Antibody Fv replacements against a bacterial DUF2190 family protein

The target, a DUF2190 family protein: MMASQFVVDNQGVGMYPTLSMKVDTSADRDFSQTDLDANLTAGVVSDSNEAGMGAAGDKLFGKVVAVSAETDANGIPLTCTVQAGGVARFKYNTAAAPDLNQMVEVDGAGKVRVASAVDAFAPGGHKMRGVVIARDTTNETVDVWLG

The starting Fv, with each chain numbered sequentially: VH: EVQLQQSGPELVQPGASVKISCKTSGYISISMIIHWVKQSHGKSLEWIGGIRVGDGDTSYKQSFKDKATLTVDKSSSTAYMELNSLTSEDSAVYYCATRAFDYWGQGTLVTVSA VL: DILLTQSPAILSVSPGERVSFSCRASQSIGVTLHWFQQRINGSPRLLIEYVTSSMSGIPSRFSGSGSGTDFTLTINSVESEDIADYYCQQTNQLPLTFGSGTKLEIK

Predicted starting complex, target first:
């Protein structure tokens, strides 16, 4: 049996909902190809519906799987492709490592970390979205259900 | 970087209300939360509650649910906390802070005097 | 509510000494424990999040350790600018709570 790399690695293009979004350049929290090559891919959405790394503790929106070759005057990619559903693999921040069945949040630097309780404001404020379903301590990654 | 600027000190009578503002600048996401924290003179920090800027959803420590009301004006990037029915026990410095508590306002001194 | 008990209430040390601040939680909170510094007349400042992760600009003399219920903040060589109150905070569950604080004094 082949490993289920397509489900976990986003190799199954078209198996997951993906979105084309502008890259958020407003707070130096943008994505580059170098970030993607290092699997620094944990993304949030801004008030302007743009994708960026966000601030530590922000709600995970999805995985940035590609950035455009076209760049702005500062060399920052204009757009990115975001996987917003299915299962995605993220590096985790080892200082706040998430475990199986825990919810995650972004660390602001392209990784995920165990979520603090601040997202539980409303009744049912957390959903299955953002839960860890597998953990690889050797590669320091978690597989996260995105919905 | 994020900056939080709070409104100035308040001197108020018992039984009155006060509304403290906390204006944010810099990075804003739809998941931004503004927390409010009370510190009475010489005492520890006490979490009052928080408000999610994107949808106005709130959470309060039980002891503050009838004392404090948190609101946000998204268009001006300003969060507010209203304290009602003030007593001398409400005299304190009140802080606002961001979601991860990595940025704090300068504090607003509220003094309730007879 | 999760009670965070800090001890001692006052630490009095000489410059250059190593000092440790204790924070104990009334129940296990994993690693969602954070440390703050508050200088006189200042706002609290986040030093270390998630037990061990130092914030940008925090001097390397500050470090954190622990997990579960017992947590420690350490300054390995105290400097005069470290005179402050120190608080731990948990974000494991609502309501969010702070410890009682430890005042650091320099002899």
């Amino acid at each position: 049996m082949m490993a289920s790399q397509f489900v976990v690695d986003n190799q199954g293009v078209g198996m997951y909902p993906t979105l084309s979004m502008k890259v958020d350049t407003s707070a130096d929290r943008d994505f580059s190809q170098t970030d993607l090559d290092a699997n620094l891919t944990a993304g949030v959405v801004s008030d302007s519906n743009e994708a960026g790394m966000g601030a530590a503790g922000d709600k995970l929106f999805g995985k940035v799987v590609a950035v455009s070759a076209e760049t702005d005057a500062n060399g920052i990619p204009l757009t990115c492709t975001v996987q917003a559903g299915g299962v995605a693999r993220f590096k985790y921040n080892t200082a706040a490592a998430p475990d199986l069945n825990q919810m995650v949040e972004v660390d602001g630097a392209g990784k995920v970390r165990v979520a603090s309780a601040v997202d539980a404001f409303a009744p049912g404020g957390h959903k299955m979205r953002g839960v860890v379903i597998a953990r690889d301590t050797t590669n320091e990654t978690v597989d996260v259900w995105l919905g | 970087e994020v900056q939080l600027q709070q409104s100035g000190p308040e001197l108020v009578q018992p039984g009155a209300s006060v509304k403290i503002s906390c204006k944010t600048s810099g990075y804003i996401s739809i998941s931004m939360i503004i927390h409010w924290v009370k510190q009475s003179h010489g005492k520890s920090l006490e979490w009052i509650g928080g408000i999610r800027v994107g949808d106005g959803d709130t959470s309060y420590k039980q002891s503050f649910k009838d004392k404090a009301t948190l609101t946000v004006d998204k268009s001006s990037s300003t969060a507010y906390m209203e304290l009602n029915s003030l007593t001398s026990e409400d005299s304190a410095v009140y802080y606002c802070a961001t979601r991860a508590f990595d940025y704090w306002g300068q504090g607003t001194l509220v003094t309730v005097s007879a | 509510d999760i009670l965070l008990t800090q001890s001692p209430a006052i630490l009095s040390v000489s410059p250059g000494e190593r000092v440790s601040f204790s924070c104990r939680a009334s129940q296990s909170i994993g690693v969602t424990l954070h440390w703050f510094q508050q200088r006189i007349n200042g706002s609290p400042r986040l030093l270390i999040e998630y037990v061990t992760s130092s914030m940008s600009g925090i001097p390397s003399r500050f470090s954190g350790s622990g997990s579960g219920t017992d947590f420690t903040l350490t300054i390995n060589s105290v400097e005069s600018e470290d005179i402050a109150d120190y608080y731990c905070q948990q974000t494991n569950q609502l309501p969010l709570t702070f410890g009682s604080g430890t005042k650091l004094e320099i002899k």

All structures and effects on binding described here are computed estimates, untested by experiment.

1. The first mutant combines heavy-chain Ile28Arg and Gly54Tyr. Ile28 grazes target Asp47, and Gly54 has no lasting contact. With both introduced, the complex is predicted to be about as tight as before, so the starting Fv remains the best design so far. Arg28 forms a salt bridge and a backbone hydrogen bond with Asp47, while Tyr54 finds no partner. An attractive new charge pair need not bring a net gain.

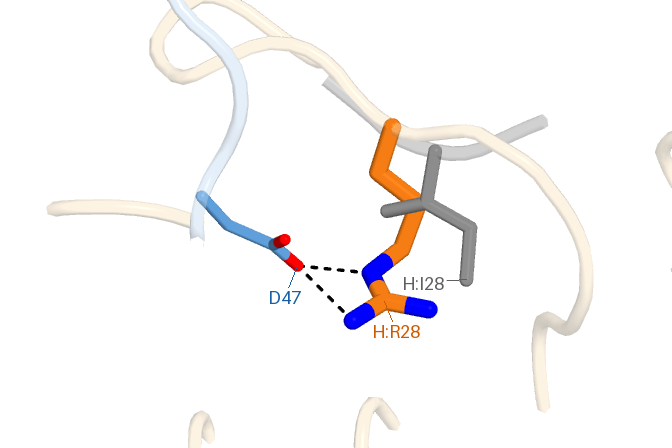
Heavy-chain Ile28Arg beside target Asp47, with the old side chain gray, the new one orange and the target blue. The close-ups each come from a single predicted structure, whose polar contacts are dashed; the discussion ignores those that don't recur across predictions.

2. Heavy-chain Ile33Phe and Asp57Asn replace residues that rest against target Val118 and Phe121, and against target Ala122, respectively. Predicted binding persists essentially unchanged, and neither is kept. Phe33 holds Val118 but loses Phe121, Asn57 only brushes target Phe121 and Pro123, and heavy-chain Ser29 loses its hydrogen bond to target Asp58. Either hydrophobic side chain appears able to cover Val118.

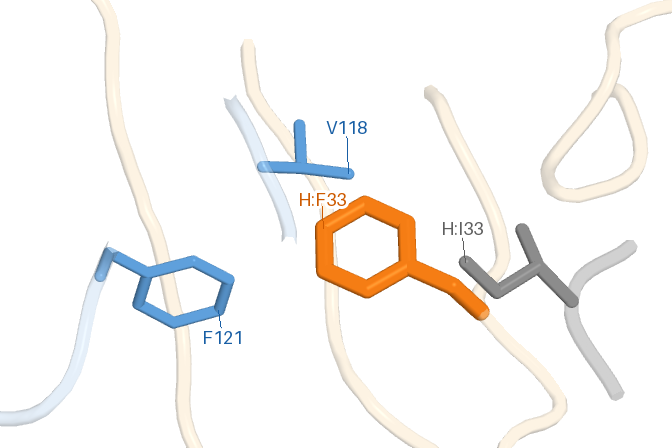
Heavy-chain Ile33Phe with target Val118 and Phe121.

3. Next come heavy-chain Ile30Thr and Ser31Gly. Ile30 lies against target Val45, and Ser31 against target Lys59, whose backbone it hydrogen-bonds. We'd expect this mutant to bind more weakly than the best design so far, and it is set aside. It cannot be placed reliably on the target. Threonine offers less nonpolar surface and glycine removes a side chain while loosening the loop, so either could be responsible.

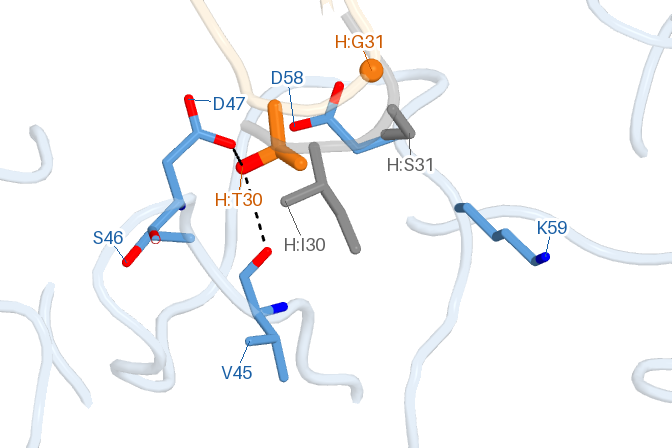
Heavy-chain Ile30Thr and Ser31Gly near target Val45, Asp58 and Lys59.

4. Heavy-chain Asp57Ser is paired with light-chain Tyr50Asp. Asp57 touches target Ala122. Tyr50, in CDR-L2, lies against target Ala96, Arg113 and Val114 and hydrogen-bonds to Glu105, Ser116 and the Val114 backbone. The pair renders the Fv far less potent at binding in the prediction and is dropped. No dependable binding geometry emerges. The likelier cause is the exchange of a broad aromatic ring for a short acid, which could also repel Glu105.

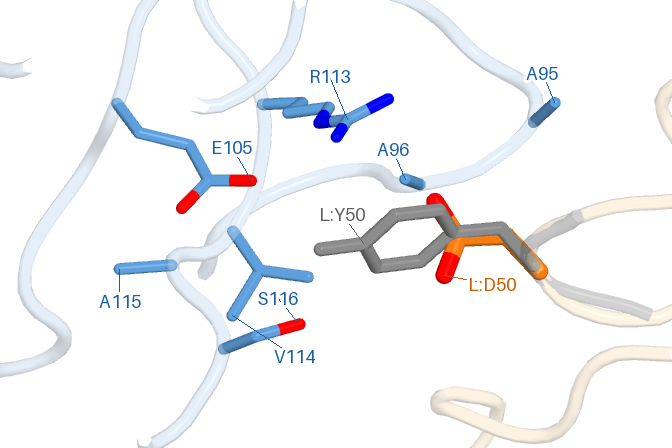
Light-chain Tyr50Asp among target Ala96, Glu105, Arg113, Val114 and Ser116, with the mutant laid onto the earlier design's pose.

5. Heavy-chain Arg52Trp and light-chain Leu96Tyr alter marginal contacts: Arg52 skims target Asp119 and Phe121, and Leu96 skims target Val118. When they are applied, modeled binding weakens, so both are discarded. The mutant's position on the target is uncertain. One or both bulky rings may crowd the target loop that carries Val118.

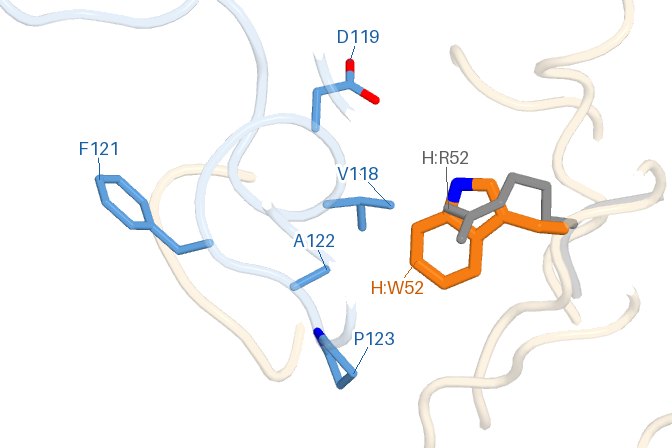
Heavy-chain Arg52Trp beside target Val118, Asp119 and Phe121.

6. This mutant carries heavy-chain Tyr27Phe and Gly50Asp. Tyr27 contacts target Arg29 and Ala55 and hydrogen-bonds to Asp58, while Gly50 is just within reach of target Phe121. The complex is predicted to be weaker, and the mutant is not kept. Phe27 has no steady partner, Asp50 grazes target Val118, and heavy-chain Ile33 and Ser59 both let go of Phe121. An acid may be unwelcome beside this largely nonpolar patch, though the change at position 27 could contribute.

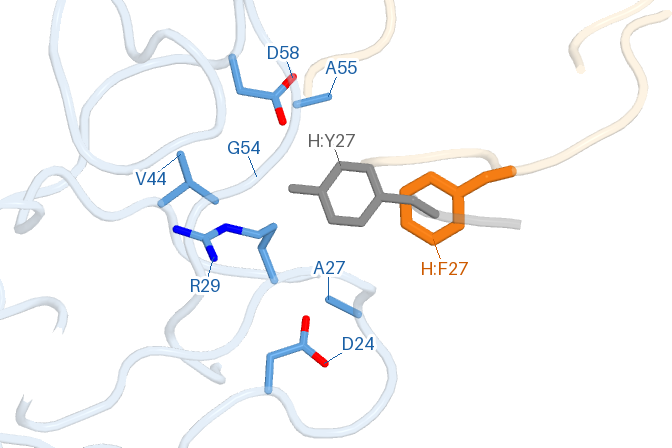
Heavy-chain Tyr27Phe near target Arg29, Ala55 and Asp58.

7. Heavy-chain Ser31Tyr removes the serine that binds target Lys59, and light-chain His34Arg replaces a residue lightly touching target Ser116. Computed binding deteriorates, and neither goes forward. Tyr31 hydrogen-bonds to the target Val45 backbone instead, and Arg34 brushes Ser116 and Val118. On the heavy chain, Arg99 gains a salt bridge to target Asp58, but Tyr27 and Ser29 lose their bonds to it, and Ile33 leaves Val118. The larger side chains may push CDR-H1 out of place.

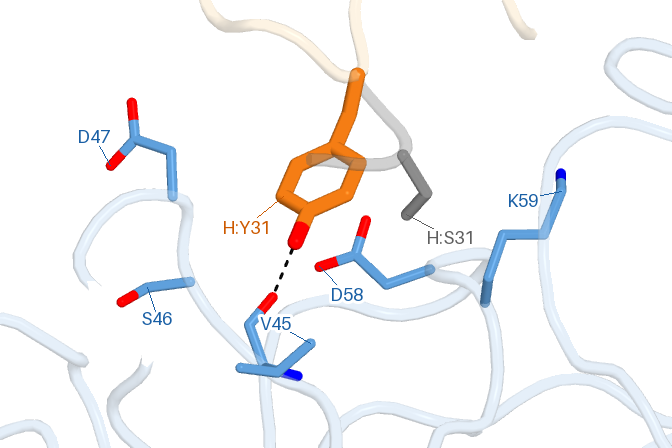
Heavy-chain Ser31Tyr near target Val45, Asp58 and Lys59.

8. Heavy-chain Ile30Glu, Ile51Val and Arg99Ile come with light-chain Gln93Ser. Ile30 covers target Val45, while Ile51 and Gln93 graze target Phe121 and Ala117, respectively. Arg99, in CDR-H3, lies along target Gly57, Asp58 and Val118, hydrogen-bonds to the Gly57 backbone and forms a salt bridge with Asp119. We'd expect far weaker binding than for the best design so far, and the set is rejected. No reliable complex is obtained. Losing arginine between acidic residues and putting a charge against Val45 are both plausible causes.

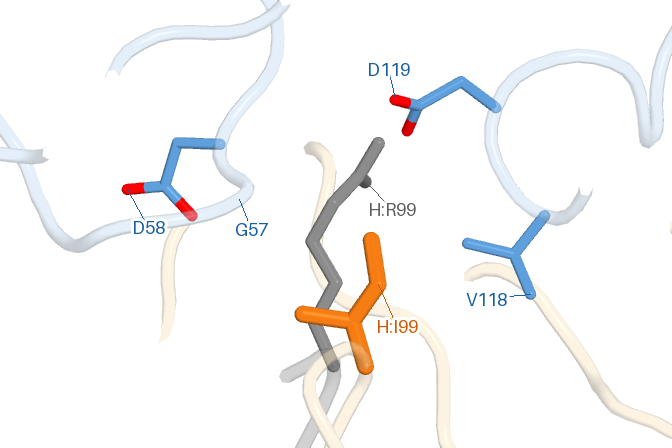
Heavy-chain Arg99Ile with target Gly57, Asp58, Val118 and Asp119.

9. Heavy-chain Ser31Asn and Ile33Pro join light-chain Tyr50Ala and Asn92Tyr. The old residues touch, in order, target Lys59, the Val118 and Phe121 patch, the surface around Arg113 and, faintly, Ala117. The replacements render the Fv much less potent in predicted binding, and none is retained. Its placement is again unresolved. This mutant shares the loss of the Tyr50 ring with mutant 4, which suggests the ring matters, although proline could also distort CDR-H1.

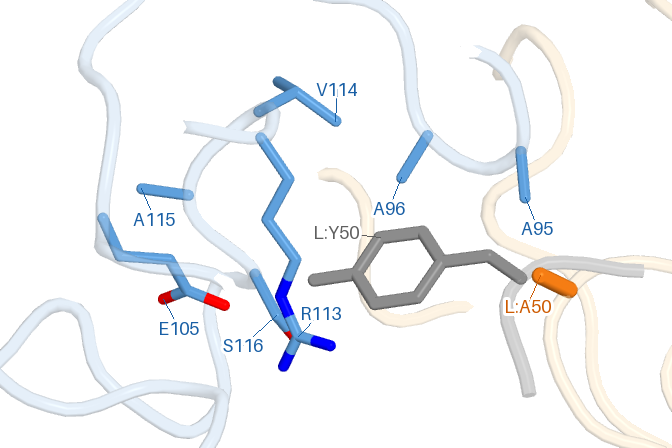
Light-chain Tyr50Ala among target Ala96, Glu105, Arg113, Val114 and Ser116.

10. Heavy-chain Ile28Arg and Gly54Tyr return, now with heavy-chain Arg52Glu and Asp57Gly. Ile28 grazes target Asp47, Gly54 is free, Arg52 skims target Asp119 and Phe121, and Asp57 touches target Ala122. Modeled binding strengthens, making this the best design so far, with all four carried forward.

Glu52 forms a salt bridge with target Lys59. Arg28 binds Asp47 through both charge and backbone and hydrogen-bonds to target Ser48, and Tyr54 now bonds to Asp47 too. Gly57 makes only light contact, while heavy-chain Ile30 adds a backbone hydrogen bond to target Val45. Since Arg28 and Tyr54 gave no gain in mutant 1, the improvement probably needs Glu52, Gly57 or both, perhaps in cooperation with that pair.

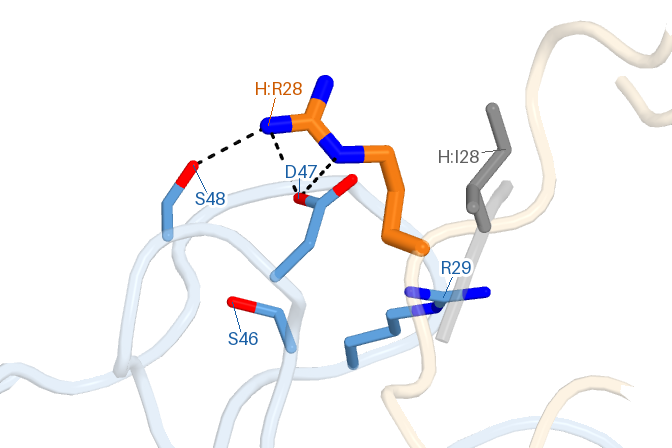
Heavy-chain Ile28Arg with target Arg29, Ser46, Asp47 and Ser48.

11. Heavy-chain Tyr27Arg removes a hydrogen bond to target Asp58, and light-chain Leu94Ala shortens a side chain resting on target Ala117 and Phe121. The predicted complex is no different in strength, so neither is adopted. Arg27 settles against target Ser26 and Ala27, Ala94 only brushes target Ala120, and heavy-chain Arg28 loses its backbone bond to Asp47. The old contacts seem dispensable or are offset by the new ones.

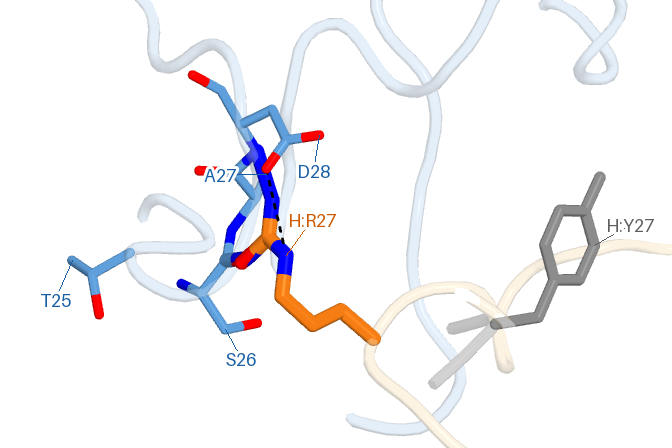
Heavy-chain Tyr27Arg near target Ser26 and Ala27, with the old binder laid onto the new pose.

12. Heavy-chain Glu52Asp and Asp55Tyr accompany light-chain Gly30Ser and Met55Ala. Glu52 pairs with target Lys59, Asp55 grazes target Pro123, and the light-chain residues have no stable contacts. Computed binding stays about the same, and the mutant is passed over. The shorter Asp52 touches target Ala122 instead of Lys59, Tyr55 lies on Pro123, Ser30 hydrogen-bonds to target Gln102, and Ala55 remains free. Heavy-chain His35 gains a bond to the target Val118 backbone, while CDR-H1 loses bonds to target Val45, Asp47 and Asp58. Gains and losses apparently cancel.

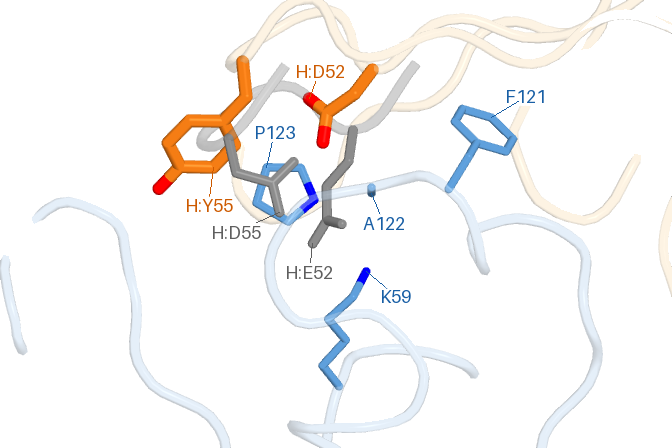
Heavy-chain Glu52Asp and Asp55Tyr near target Lys59, Ala122 and Pro123.

13. Heavy-chain Asp102Gln is combined with light-chain Thr32Leu. Asp102 has no steady contact, and Thr32 just reaches target Val114 and Ala115. We'd expect stronger binding than for the best design so far, and both replacements are kept. Leu32 fits against target Val114 and Ser116, while Gln102 brushes target Ala55 and Ala56. Leucine may bury more nonpolar surface, and glutamine removes a negative charge facing an acidic region, but their contributions cannot be separated.

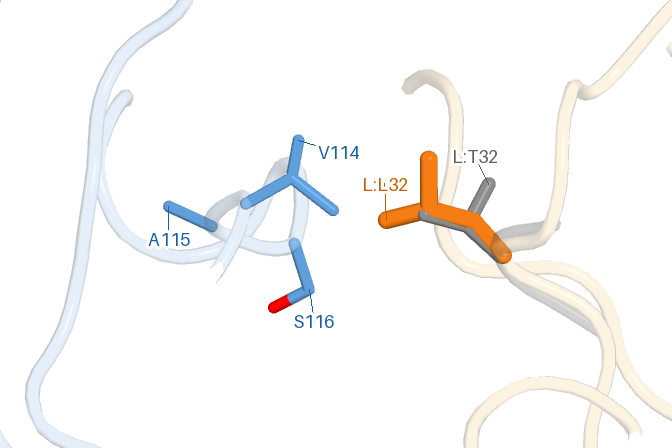
Light-chain Thr32Leu with target Val114, Ala115 and Ser116.

14. Heavy-chain Met32Leu changes a residue with no lasting target contact, and heavy-chain Gly50Asn changes one that grazes target Phe121. The pair renders the Fv more potent in predicted binding and is carried into the best design so far. Asn50 hydrogen-bonds to the target Val118 backbone, and light-chain Tyr50 gains a bond to the target Ser116 backbone. These seem to outweigh lost contacts with Phe121 and Ser48 and the approach of heavy-chain Glu52 to like-charged target Asp119. Unlike the aspartate in mutant 6, asparagine can donate a hydrogen bond and adds no charge. Leu32 still has no partner but could act indirectly.

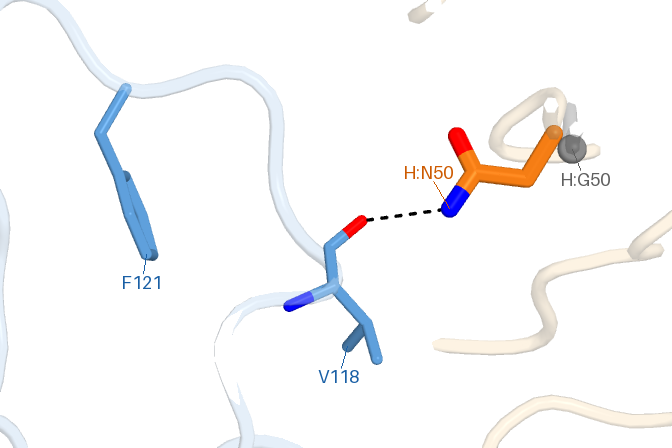
Heavy-chain Gly50Asn beside target Val118 and Phe121.

15. Heavy-chain Tyr27Arg is now tried with light-chain Leu32Ile. Tyr27 hydrogen-bonds to target Asp58, and Leu32 rests on target Ser116. When these are applied, modeled binding should hold steady, and the best design so far stays. Arg27 skims target Asp24, Ser26 and Ala27, Ile32 contacts target Val114, and the salt bridge from heavy-chain Glu52 to target Lys59 disappears. Either aliphatic side chain seems to serve at light-chain position 32, and that bridge appears optional.

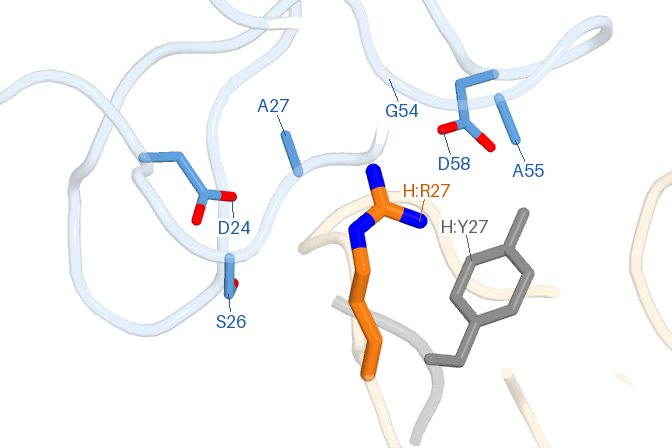
Heavy-chain Tyr27Arg near target Asp24, Ser26, Ala27 and Asp58.

16. Light-chain Leu32Phe and Leu96Pro replace the leucine on target Ser116 and the one grazing target Ala117 and Val118. The complex is predicted to be far weaker, and both are rejected. Phe32 spreads over target Val114, Ala115 and Ser116, and Pro96 meets Val118, yet heavy-chain Ile33 and Asn50 lose their hold on Val118. The added contacts do not explain the outcome. The ring's bulk or a proline-altered CDR-L3 may shift how this target loop sits between the chains.

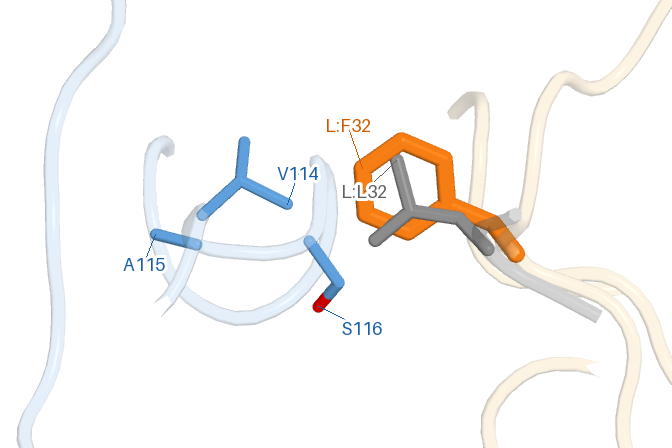
Light-chain Leu32Phe with target Val114, Ala115 and Ser116.

17. Heavy-chain Arg28Phe is paired with light-chain Tyr50Phe. Arg28 hydrogen-bonds to target Ser26 and the Asp47 backbone. Tyr50 covers target Ala96, Arg113 and Val114 and bonds to Glu105, Val114 and Ser116. Predicted binding persists at about the same level, so neither is adopted. Phe28 nestles among target residues including Val44, Val45 and Ala51. Phe50 keeps the ring contacts but loses the hydrogen bonds. Alongside mutants 4 and 9, this suggests the ring matters more than the hydroxyl, although Phe28 may mask a loss.

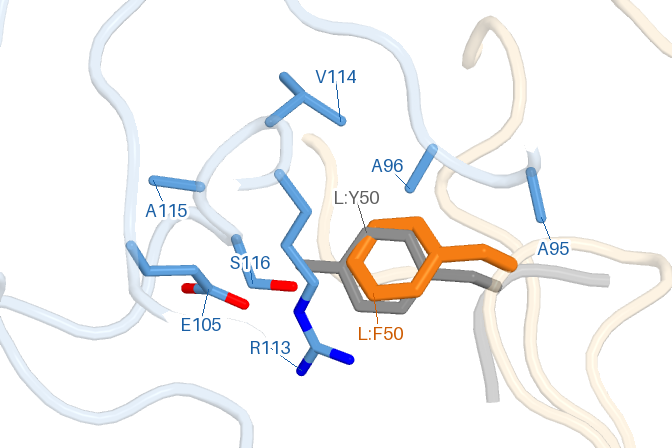
Light-chain Tyr50Phe among target Ala96, Glu105, Arg113, Val114 and Ser116.

The best design overall is mutant 14, which is predicted to bind far better than the starting Fv and has a confidently modeled interface. It carries heavy-chain Ile28Arg, Met32Leu, Gly50Asn, Arg52Glu, Gly54Tyr, Asp57Gly and Asp102Gln, plus light-chain Thr32Leu.

Its sequence: VH: EVQLQQSGPELVQPGASVKISCKTSGYRSISLIIHWVKQSHGKSLEWIGNIEVYDGGTSYKQSFKDKATLTVDKSSSTAYMELNSLTSEDSAVYYCATRAFQYWGQGTLVTVSA VL: DILLTQSPAILSVSPGERVSFSCRASQSIGVLLHWFQQRINGSPRLLIEYVTSSMSGIPSRFSGSGSGTDFTLTINSVESEDIADYYCQQTNQLPLTFGSGTKLEIK

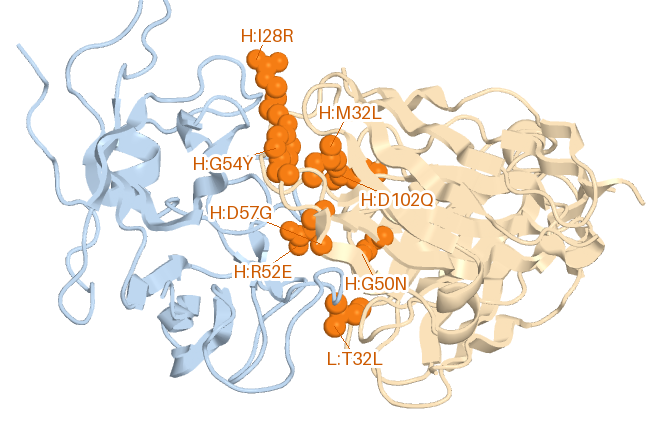
The final complex, with the target pale blue, the binder pale orange and side chains that differ from the start shown as orange spheres.

The predictions favor a binder that holds the target from Arg113 to Asp119 with both chains. On the light chain, that means an aromatic ring at position 50 over target Ala96, Arg113 and Val114, and leucine or isoleucine at 32. Light-chain Glu49 pairing with target Arg113, and Thr91 bonding to target Ser116 and Ala117, complete this side, though neither was varied. On the heavy chain, the predictions favor a hydrophobic residue at 33 against target Val118, a neutral hydrogen-bond donor at 50 for its backbone, and arginine at 99 for target Asp119.

Nearby, they favor heavy-chain Ile30 on target Val45 and Ser31 at target Lys59, with Glu52 a compatible but optional partner for that lysine. Heavy-chain positions 27, 28 and 57 appear more tolerant.

Because every mutant combines replacements, the warnings are inferences. The predictions disfavor removing the ring at light-chain 50 or the arginine at heavy-chain 99, placing polar residues at heavy-chain 30 or an acid at heavy-chain 50, and crowding the target's Val118 loop with new rings or prolines at heavy-chain 52 or light-chain 96.